# Editing a minibinder against a flavin reductase family protein

The target is a flavin reductase family protein from a Geodermatophilaceae bacterium.

Target sequence: MPLGPPDERAFRKTMGRFPTGVAVVTTQAGVPRAVTASAFAAVSAQPPLVLVCVNTGALSLDPPCHFAVSVLARHQQDLAVRFRERGHAVSSQAFEHVAWWTARVSGAPVLSGTVAWFDCAVHDVLSAGERTVVIGRVLDLGHIGAEPLVRLNGVHRGLDHPTSPPLLPSAVHVSAGSLVGHN

Starting binder: GIPFPSADGLSPEEYRAAVLAKIRSELQRVKNDPDAFREVVQEGFSYVAQHEPAFKQLEAIVAEINAQR

Backbone model:
């Protein structure tokens, strides 16, 4: 019968039962940087505040600093993996072959095609265990009507949408359930 | 907004190509205007959001144009 605190494996397994979206945090401090956040949450609506959790040192976040949050779409698990802080190629091409646009206020890159995005100024920074919690004041935001990427039990997946309408019109001789008709 | 093509008379593959070609053309037109570029990107992805092949092709198009900017 264990009497000590839970080990890291037990903690990760139990936390995995909580389904989340997947967010990538980006900065443009000299060189563009990106990291998949371990957490993202709303903090306040007025003023508009969010938080992200990243490994300490993953980004340069000393105030005054800006960052963006990109909430990944269903088809973007490759970006979640690309910006995960495990293993690395020796590469100067952090954003090579990555679709992005520049946030109007912060100048931070926003990943294109993401279901939601937040353009933020660093409001506060807190060290917590191996992570840094960053509170961001939201300066601009937006979203599109796309299905989000979900993380559950350590696995990326989409939502179940058995009756979702098609996005693109189908050709005359294909199922009416798809805007493009196949895939 | 983007004047997307009609699907009339097009196979699914032809329609996908026509949609992506239209989005590419609009992105090229506005690539040096950051606000307009953002708007075209957002509208393009909204249009193809649930169609994975078109979505991934649009990602590649935007990344290619990013290299030109």
């Amino acid at each position: 019968m264990p009497l000590g605190p839970p080990d890291e494996r037990a903690f990760r397994k139990t936390m995995g039962r909580f389904p989340t979206g997947v967010a990538v945090v980006t900065t443009q401090a000299g060189v563009p940087r990106a990291v998949t956040a371990s957490a993202f949450a709303a903090v306040s609506a007025q003023p508009p505040l969010v938080l992200v959790c990243v490994n300490t040192g993953a980004l340069s976040l000393d105030p005054p600093c800006h960052f963006a949050v990109s909430v990944l779409a269903r088809h973007q698990q490759d970006l979640a993996v690309r910006f995960r802080e495990r293993g690395h190629a020796v590469s100067s091409q952090a954003f090579e072959h990555v679709a992005w646009w520049t946030a109007r206020v912060s100048g931070a890159p926003v990943l294109s095609g993401t279901v939601a995005w937040f353009d933020c100024a660093v409001h506060d920074v807190l060290s917590a265990g191996e992570r840094t919690v960053v509170i961001g004041r939201v300066l601009d935001l937006g979203h599109i009507g796309a299905e989000p990427l979900v993380r559950l039990n350590g696995v990326h997946r989409g939502l179940d949408h058995p009756t979702s309408p098609p996005l693109l019109p189908s050709a005359v001789h294909v199922s009416a359930g798809s805007l493009v008709g196949h895939n | 907004g983007i004047p997307f093509p009609s699907a009339d008379g097009l196979s699914p593959e032809e329609y996908r190509a026509a949609v992506l070609a239209k989005i590419r053309s609009e992105l090229q037109r506005v690539k040096n205007d950051p606000d307009a570029f953002r708007e075209v990107v957002q509208e393009g992805f909204s249009y193809v959001a649930q169609h994975e092949p078109a979505f991934k092709q649009l990602e590649a198009i935007v990344a290619e144009i990013n290299a030109q900017r």

All structures and binding outcomes here are computed estimates, and none has been measured.

## Trial 1

Here is the call for p.Tyr15Gln + p.Phe45Met + p.Val62Glu: predicted binding is sharply down from the starting binder, which remains the working design. The variant has no reliable docked arrangement. Originally, Tyr15 rests on target Leu168, Phe45 in helix 2 covers the target's Ser112–Gly113 loop, and Val62 in helix 3 meets target Ala99. Losing the rings or putting a charge against alanine could each be costly.

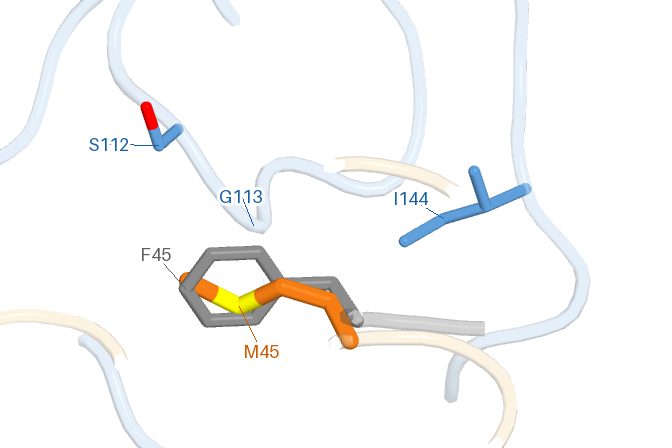
The p.Phe45Met edit overlaid on the earlier pose near target Ser112 and Gly113, with the old side chain gray, the new one orange and target residues blue. Throughout, dashed lines are the polar contacts of just the one model drawn; the description keeps to bonds found in a majority of the models.

## Trial 2

With p.Tyr15Arg + p.Arg38Gly, the binder is predicted to hold the target more loosely, so the working design stays. Arg15 in helix 1 loses tyrosine's contact with target Leu168. In helix 2, Arg38 lies against target Trp101 and forms a salt bridge with target Asp140, whereas glycine only grazes Trp101 and the binder shifts. Glycine also tends to destabilize helices.

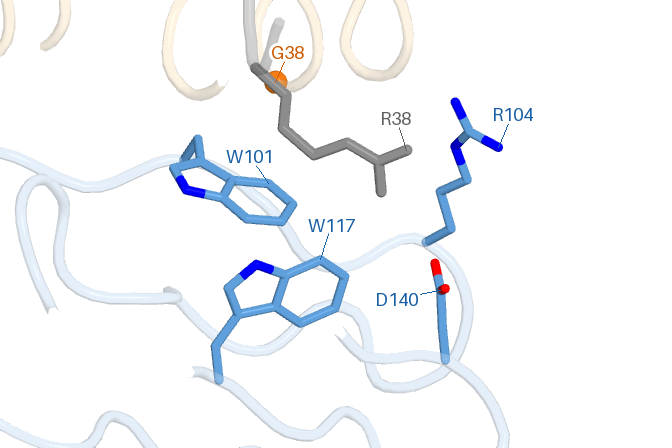
The p.Arg38Gly edit beside target Trp101, Arg104 and Asp140.

## Trial 3

The predicted outcome for p.Phe45Gln + p.Ser46Trp, against the working design, is a large loss, and the pair is dropped. No dependable complex emerges. Glutamine replaces the ring over target Ser112 and Gly113 with a polar group, while tryptophan adds bulk where Ser46 just brushes target Ile144. Either could spoil the seating of helix 2.

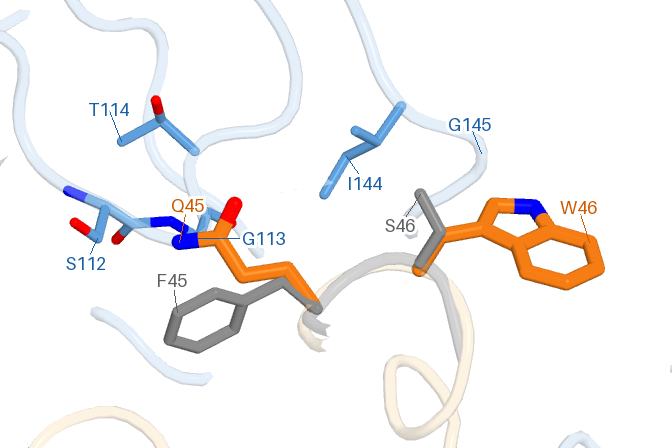
The p.Phe45Gln + p.Ser46Trp edits overlaid on the earlier pose near target Ser112, Gly113 and Ile144.

## Trial 4

For p.Asp35Tyr + p.Ser46Asp + p.Phe55Trp + p.Asn66Asp, the call is that predicted binding is far down, and nothing is kept. The binder's placement becomes uncertain. In the working design, Asp35 pairs with target Arg104, and Phe55 in helix 3 nestles among target Ala73, His75, Gln76 and Gly113. Asn66 hydrogen-bonds to the backbone of target Trp100. Tryptophan may be too large at 55, and aspartate lacks asparagine's donor group, but these effects cannot be separated.

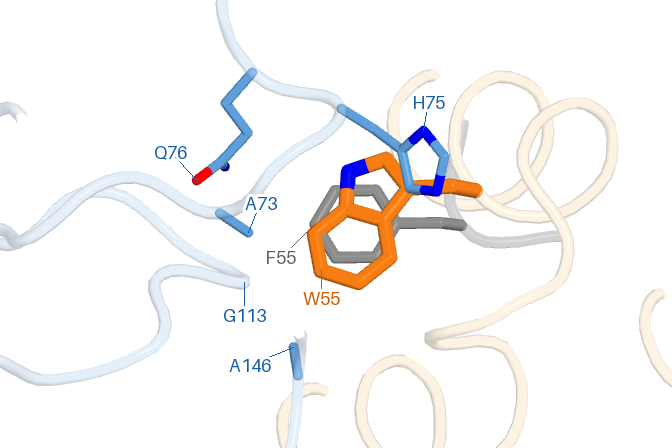
The p.Phe55Trp edit among target Ala73, His75, Gln76 and Gly113.

## Trial 5

Given p.Arg38Gln + p.Ala67Arg, the binder is expected to bind more tightly, and this becomes the working design. Gln38 still rests on target Trp101, giving up both the salt bridge to target Asp140 and the repulsion from target Arg104. Near the end of helix 3, Ala67 has no lasting contact, but arginine reaches across to hydrogen-bond with target His97 and the backbone of target Glu96. That added anchor is a plausible source of the gain, though the edits arrive together.

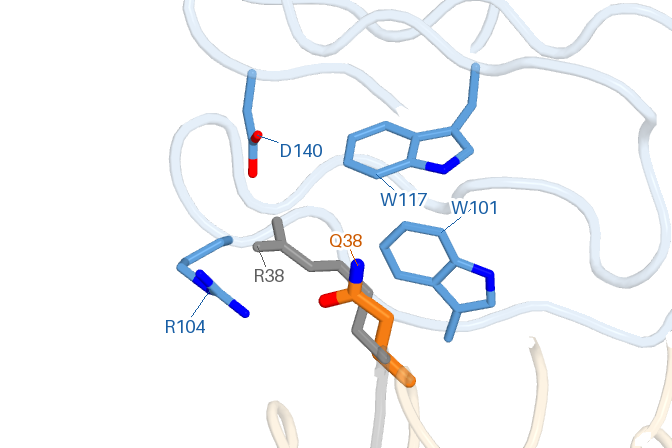
The p.Arg38Gln edit beside target Trp101, Arg104 and Asp140.

## Trial 6

The computed outcome for p.Pro3Glu + p.Ala36Glu + p.Val41Ile is a wash, so the working design stands. Binder positions 3 and 36 stay clear of the target. Ile41 in helix 2 meets target Trp101 and Ser112 just as valine does, although the pose moves. There seems to be room for the extra carbon, with no evident reward.

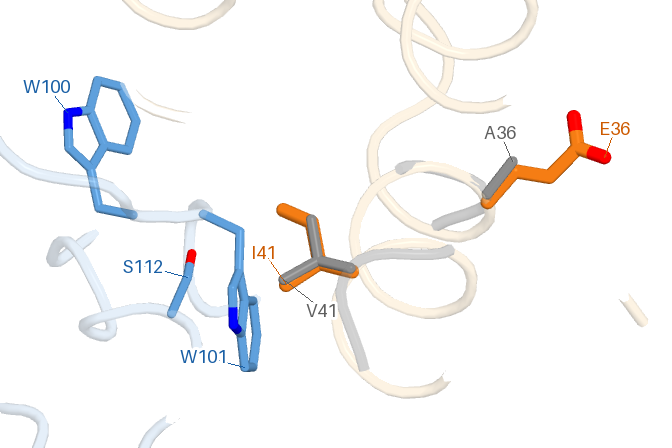
The p.Ala36Glu + p.Val41Ile edits, with target Trp100, Trp101 and Ser112.

## Trial 7

The call on p.Phe45Tyr + p.Phe55Ser is a steep fall in predicted binding, and both are discarded. No trustworthy pose remains. Both of these binder phenylalanines press on target Gly113, whose lack of a side chain lets rings approach the backbone. Serine removes the ring at 55, and tyrosine adds a hydroxyl at 45 that may not fit.

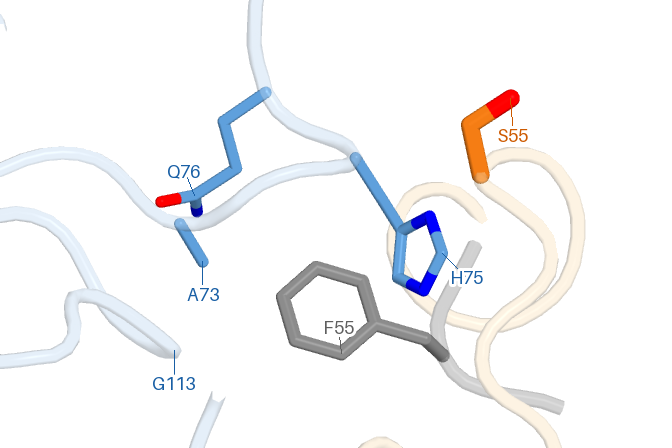
The p.Phe55Ser edit overlaid on the earlier pose among target Ala73, His75, Gln76 and Gly113.

## Trial 8

Carrying p.Phe45Ala + p.Arg67Ala, the binder is predicted to bind far more loosely, and the working design is unchanged. The variant cannot be placed with confidence. Alanines cannot supply the cover over target Ser112 and Gly113 or the hydrogen bonds to target Glu96 and His97. Since the starting binder docks with Ala67, the missing Phe45 ring is the stronger suspect.

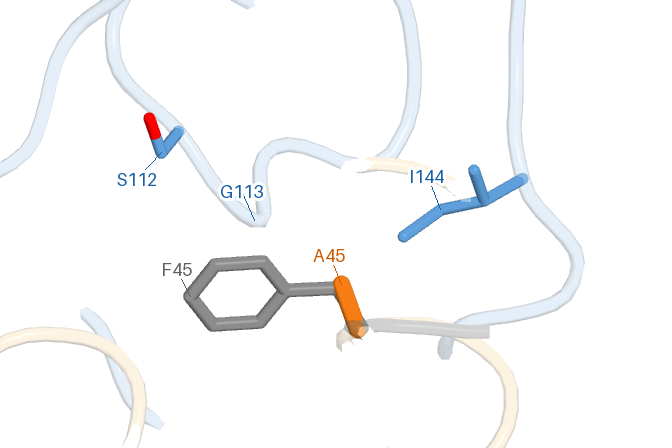
The p.Phe45Ala edit overlaid on the earlier pose near target Ser112, Gly113 and Ile144.

## Trial 9

Relative to the working design, p.Ile2Leu + p.Tyr15Arg + p.Gln42Glu + p.His51Asp is a predicted gain, and all four carry forward. Glu42 in helix 2 keeps glutamine's contact with target Ile144 and adds a hydrogen bond to target Trp117, whose ring NH suits a carboxylate. Binder positions 2, 15 and 51 have no persistent target contact before or after. The new bond may help, but indirect effects of the others remain possible.

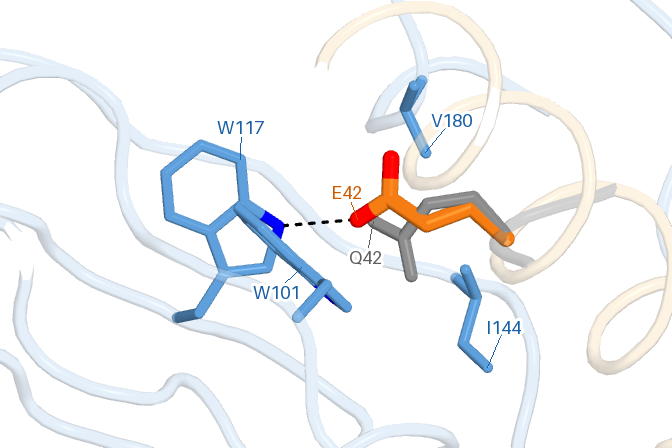
The p.Gln42Glu edit near target Trp101, Trp117 and Ile144, with the old binder overlaid on the new pose.

## Trial 10

Here is the call for p.Ala36Glu + p.Gly44Ala: predicted binding is flat, and neither is kept. Both positions lie in helix 2 without engaging the target, in either form. Alanine generally suits a helix better than glycine, but no binding benefit shows here.

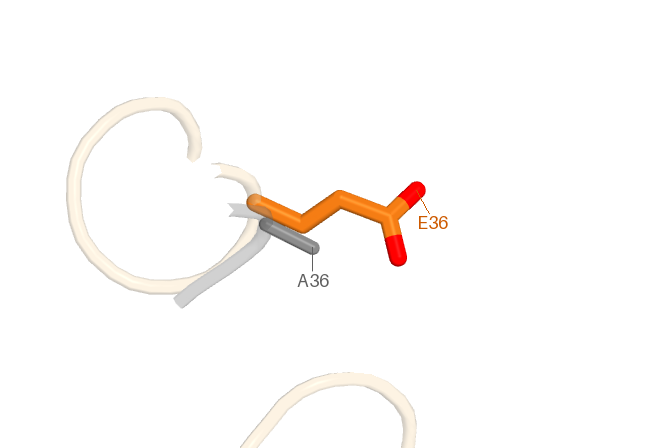
The p.Ala36Glu edit, with no target residue close enough to draw.

## Trial 11

With p.Glu59Tyr + p.Arg67Thr in place, modelled binding is much looser, so the working design stays. There is no convincing bound pose. Glu59 in helix 3 hydrogen-bonds to target Gln76 despite sitting near negatively charged target Asp78. Tyrosine removes that repulsion but may crowd the site, while threonine is probably too short to reach target Glu96 and His97 as Arg67 does.

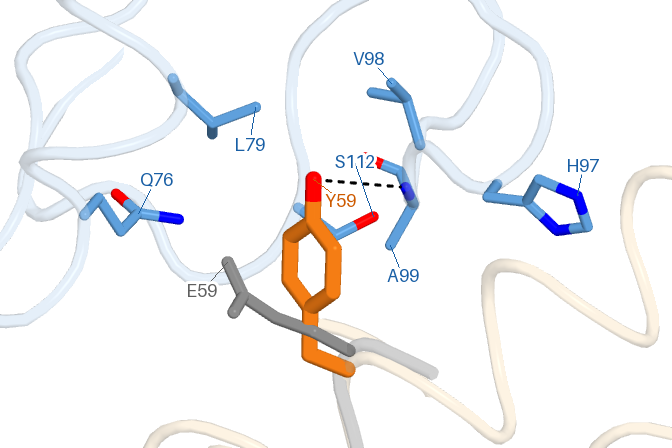
The p.Glu59Tyr edit near target Gln76, Leu79 and His97.

## Trial 12

The outcome for p.Glu39Ala + p.Glu42Gln + p.Phe55Tyr is a predicted loss against the working design, and the set is dropped. Binder position 39 makes no lasting contact, and Gln42 gives up the bond to target Trp117. Tyr55 keeps phenylalanine's neighbors, adding contact with target Ala146 and a hydrogen bond to the backbone of target Gly113. However, the binder shifts: Phe37 leaves target Trp101, Val41 leaves target Ser112, and Asn66 stops resting on target Trp100. A local gain may be costing fit elsewhere.

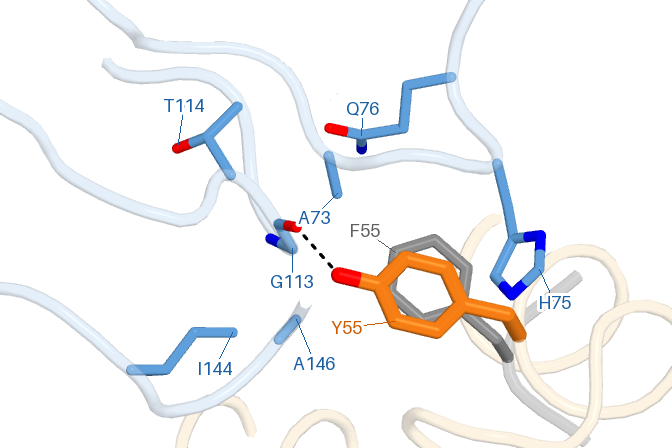
The p.Phe55Tyr edit among target Ala73, His75, Gln76, Gly113 and Ala146.

## Trial 13

For p.Glu43Leu + p.Lys56Arg, the computed call is that binding is down, and neither edit survives. Leucine in helix 2 loses Glu43's hydrogen bond to target His173. In helix 3, Lys56 bonds to the backbone of target His75 and forms a salt bridge with target Asp78, but arginine sustains neither. Matching the charge is apparently not enough to preserve that geometry.

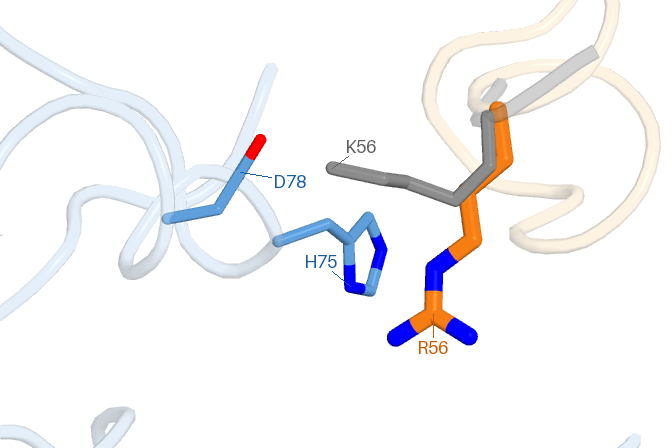
The p.Lys56Arg edit beside target His75 and Asp78.

## Trial 14

Once p.Phe4Tyr + p.Val62Ile + p.Asn66Leu is introduced, the binder is expected to bind much more loosely, so the working design holds. Binder position 4 stays off the target, and Ile62 keeps valine's contact with target Ala99. Leu66 touches target Ala99 and Trp100 but cannot reproduce asparagine's hydrogen bonding to Trp100. The pose slips, Phe37 and Val41 lose contacts, and Arg67 releases the backbone of target Glu96. This suggests that Asn66 helps hold helix 3 in register.

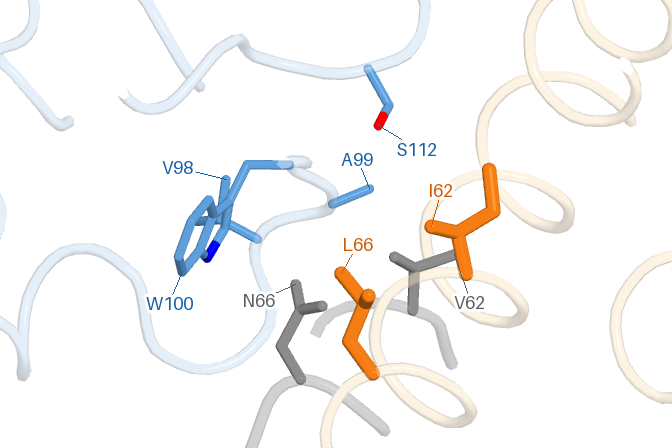
The p.Val62Ile + p.Asn66Leu edits near target Ala99 and Trp100.

## Trial 15

Compared with the working design, p.Ala36Glu + p.Gln38Arg + p.Glu42Gln comes out as a predicted gain and takes its place. Glu36 makes no steady contact. Arg38 stays on target Trp101 and restores the salt bridge to target Asp140, despite nearby target Arg104. Gln42 trades the bond to target Trp117 for contact with Trp101, while still touching target Ile144. Reversing earlier edits at 38 and 42 hints that those gains came from their companions, or that these positions depend on context.

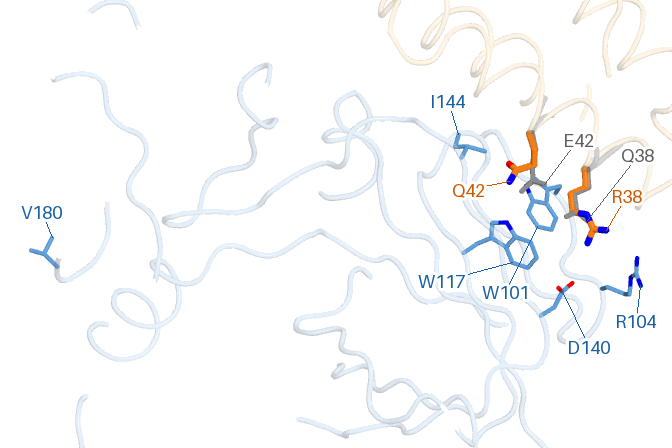
The p.Gln38Arg + p.Glu42Gln edits near target Trp101, Arg104, Trp117, Asp140 and Ile144.

## Trial 16

The call for p.Asp35Gln + p.Gln42Glu + p.Glu52Lys + p.Arg69Met is that predicted binding is level, so the working design remains. Gln35 loses the salt bridge to target Arg104, and Arg38 loses both its pairing with target Asp140 and its closeness to Arg104. Glu42 regains the bond to target Trp117. Lys52 rests on target His75 as glutamate does, and Met69 drops a marginal contact at the binder's tail. These changes may offset one another.

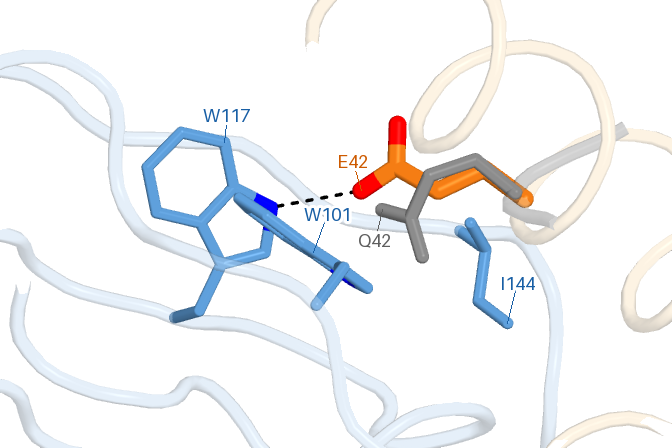
The p.Gln42Glu edit near target Trp101, Trp117 and Ile144.

## Trial 17

With p.Gln50Leu + p.Glu52Ala + p.Phe55Leu, the binder's predicted grip is far weaker, and the edits are set aside. Loop position 50 remains peripheral, Ala52 leaves target His75, and Leu55 only skims His75 where phenylalanine fills a whole niche. As the binder shifts, Ala49 gains contact with target Gly145, but Gln42 leaves target Ile144 and Lys56 releases target His75 and Asp78. Hydrophobicity alone seems a poor substitute for the ring's shape.

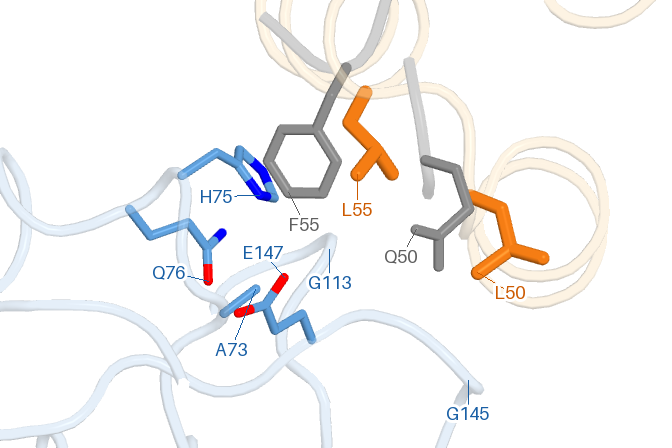
The p.Gln50Leu + p.Phe55Leu edits near target His75, Gln76, Gly113 and Gly145.

## Trial 18

The predicted outcome for p.Val41Glu + p.Gln50Asp + p.Glu52Pro + p.Phe55Trp is a heavy loss against the working design, and none is adopted. No credible pose results. Glu41 puts charge where valine meets target Trp101, and Asp50 places an acid near target Glu147. Proline may disturb the start of helix 3 beside target His75, and tryptophan may overfill Phe55's niche.

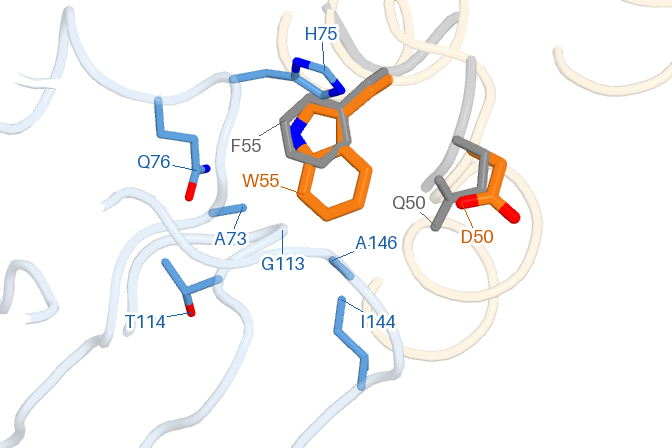
The p.Gln50Asp + p.Phe55Trp edits overlaid on the earlier pose near target His75, Gln76, Gly113 and Ala146.

## What this target wants from a binder

The best design is the one from trial 15, with a confidently modelled interface and far better predicted binding than the start. Its net changes are p.Ile2Leu + p.Tyr15Arg + p.Ala36Glu + p.His51Asp + p.Ala67Arg, of which only Arg67 steadily contacts the target.

Final binder: GLPFPSADGLSPEERRAAVLAKIRSELQRVKNDPDEFREVVQEGFSYVAQDEPAFKQLEAIVAEINRQR

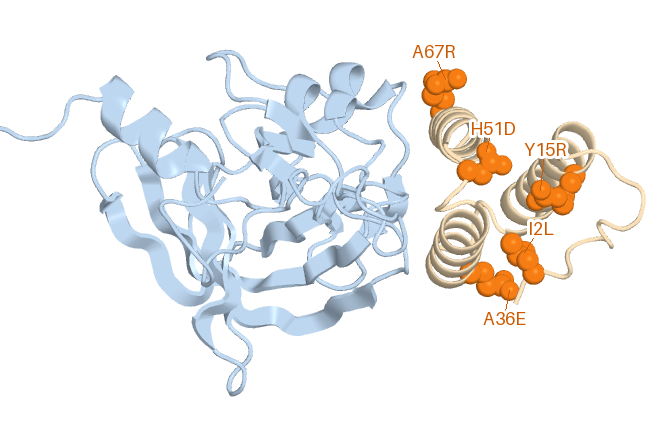
The final complex, with the target pale blue, the binder pale orange and side chains that differ from the start as orange spheres.

The predictions favor phenylalanine at binder positions 45 and 55, around target Gly113. Every variant replacing either fares worse, though always alongside other edits. On helix 2, they favor Phe37 and a branched hydrophobic residue at 41 against target Trp101, with arginine or glutamine at 38 and glutamine or glutamate at 42.

On helix 3, they favor specific polar partners: Lys56 for target His75 and Asp78, Glu59 for target Gln76, Asn66 for target Trp100, and Arg67 for target Glu96 and His97. Small nonpolar Val62 and Ala63 lie against the target's His97–Ala99 loop.

The predictions argue against resizing the two central rings, putting charge at 41 or 62, using glycine at 38, or swapping helix 3's hydrogen-bonding residues for ones that match only in size or charge.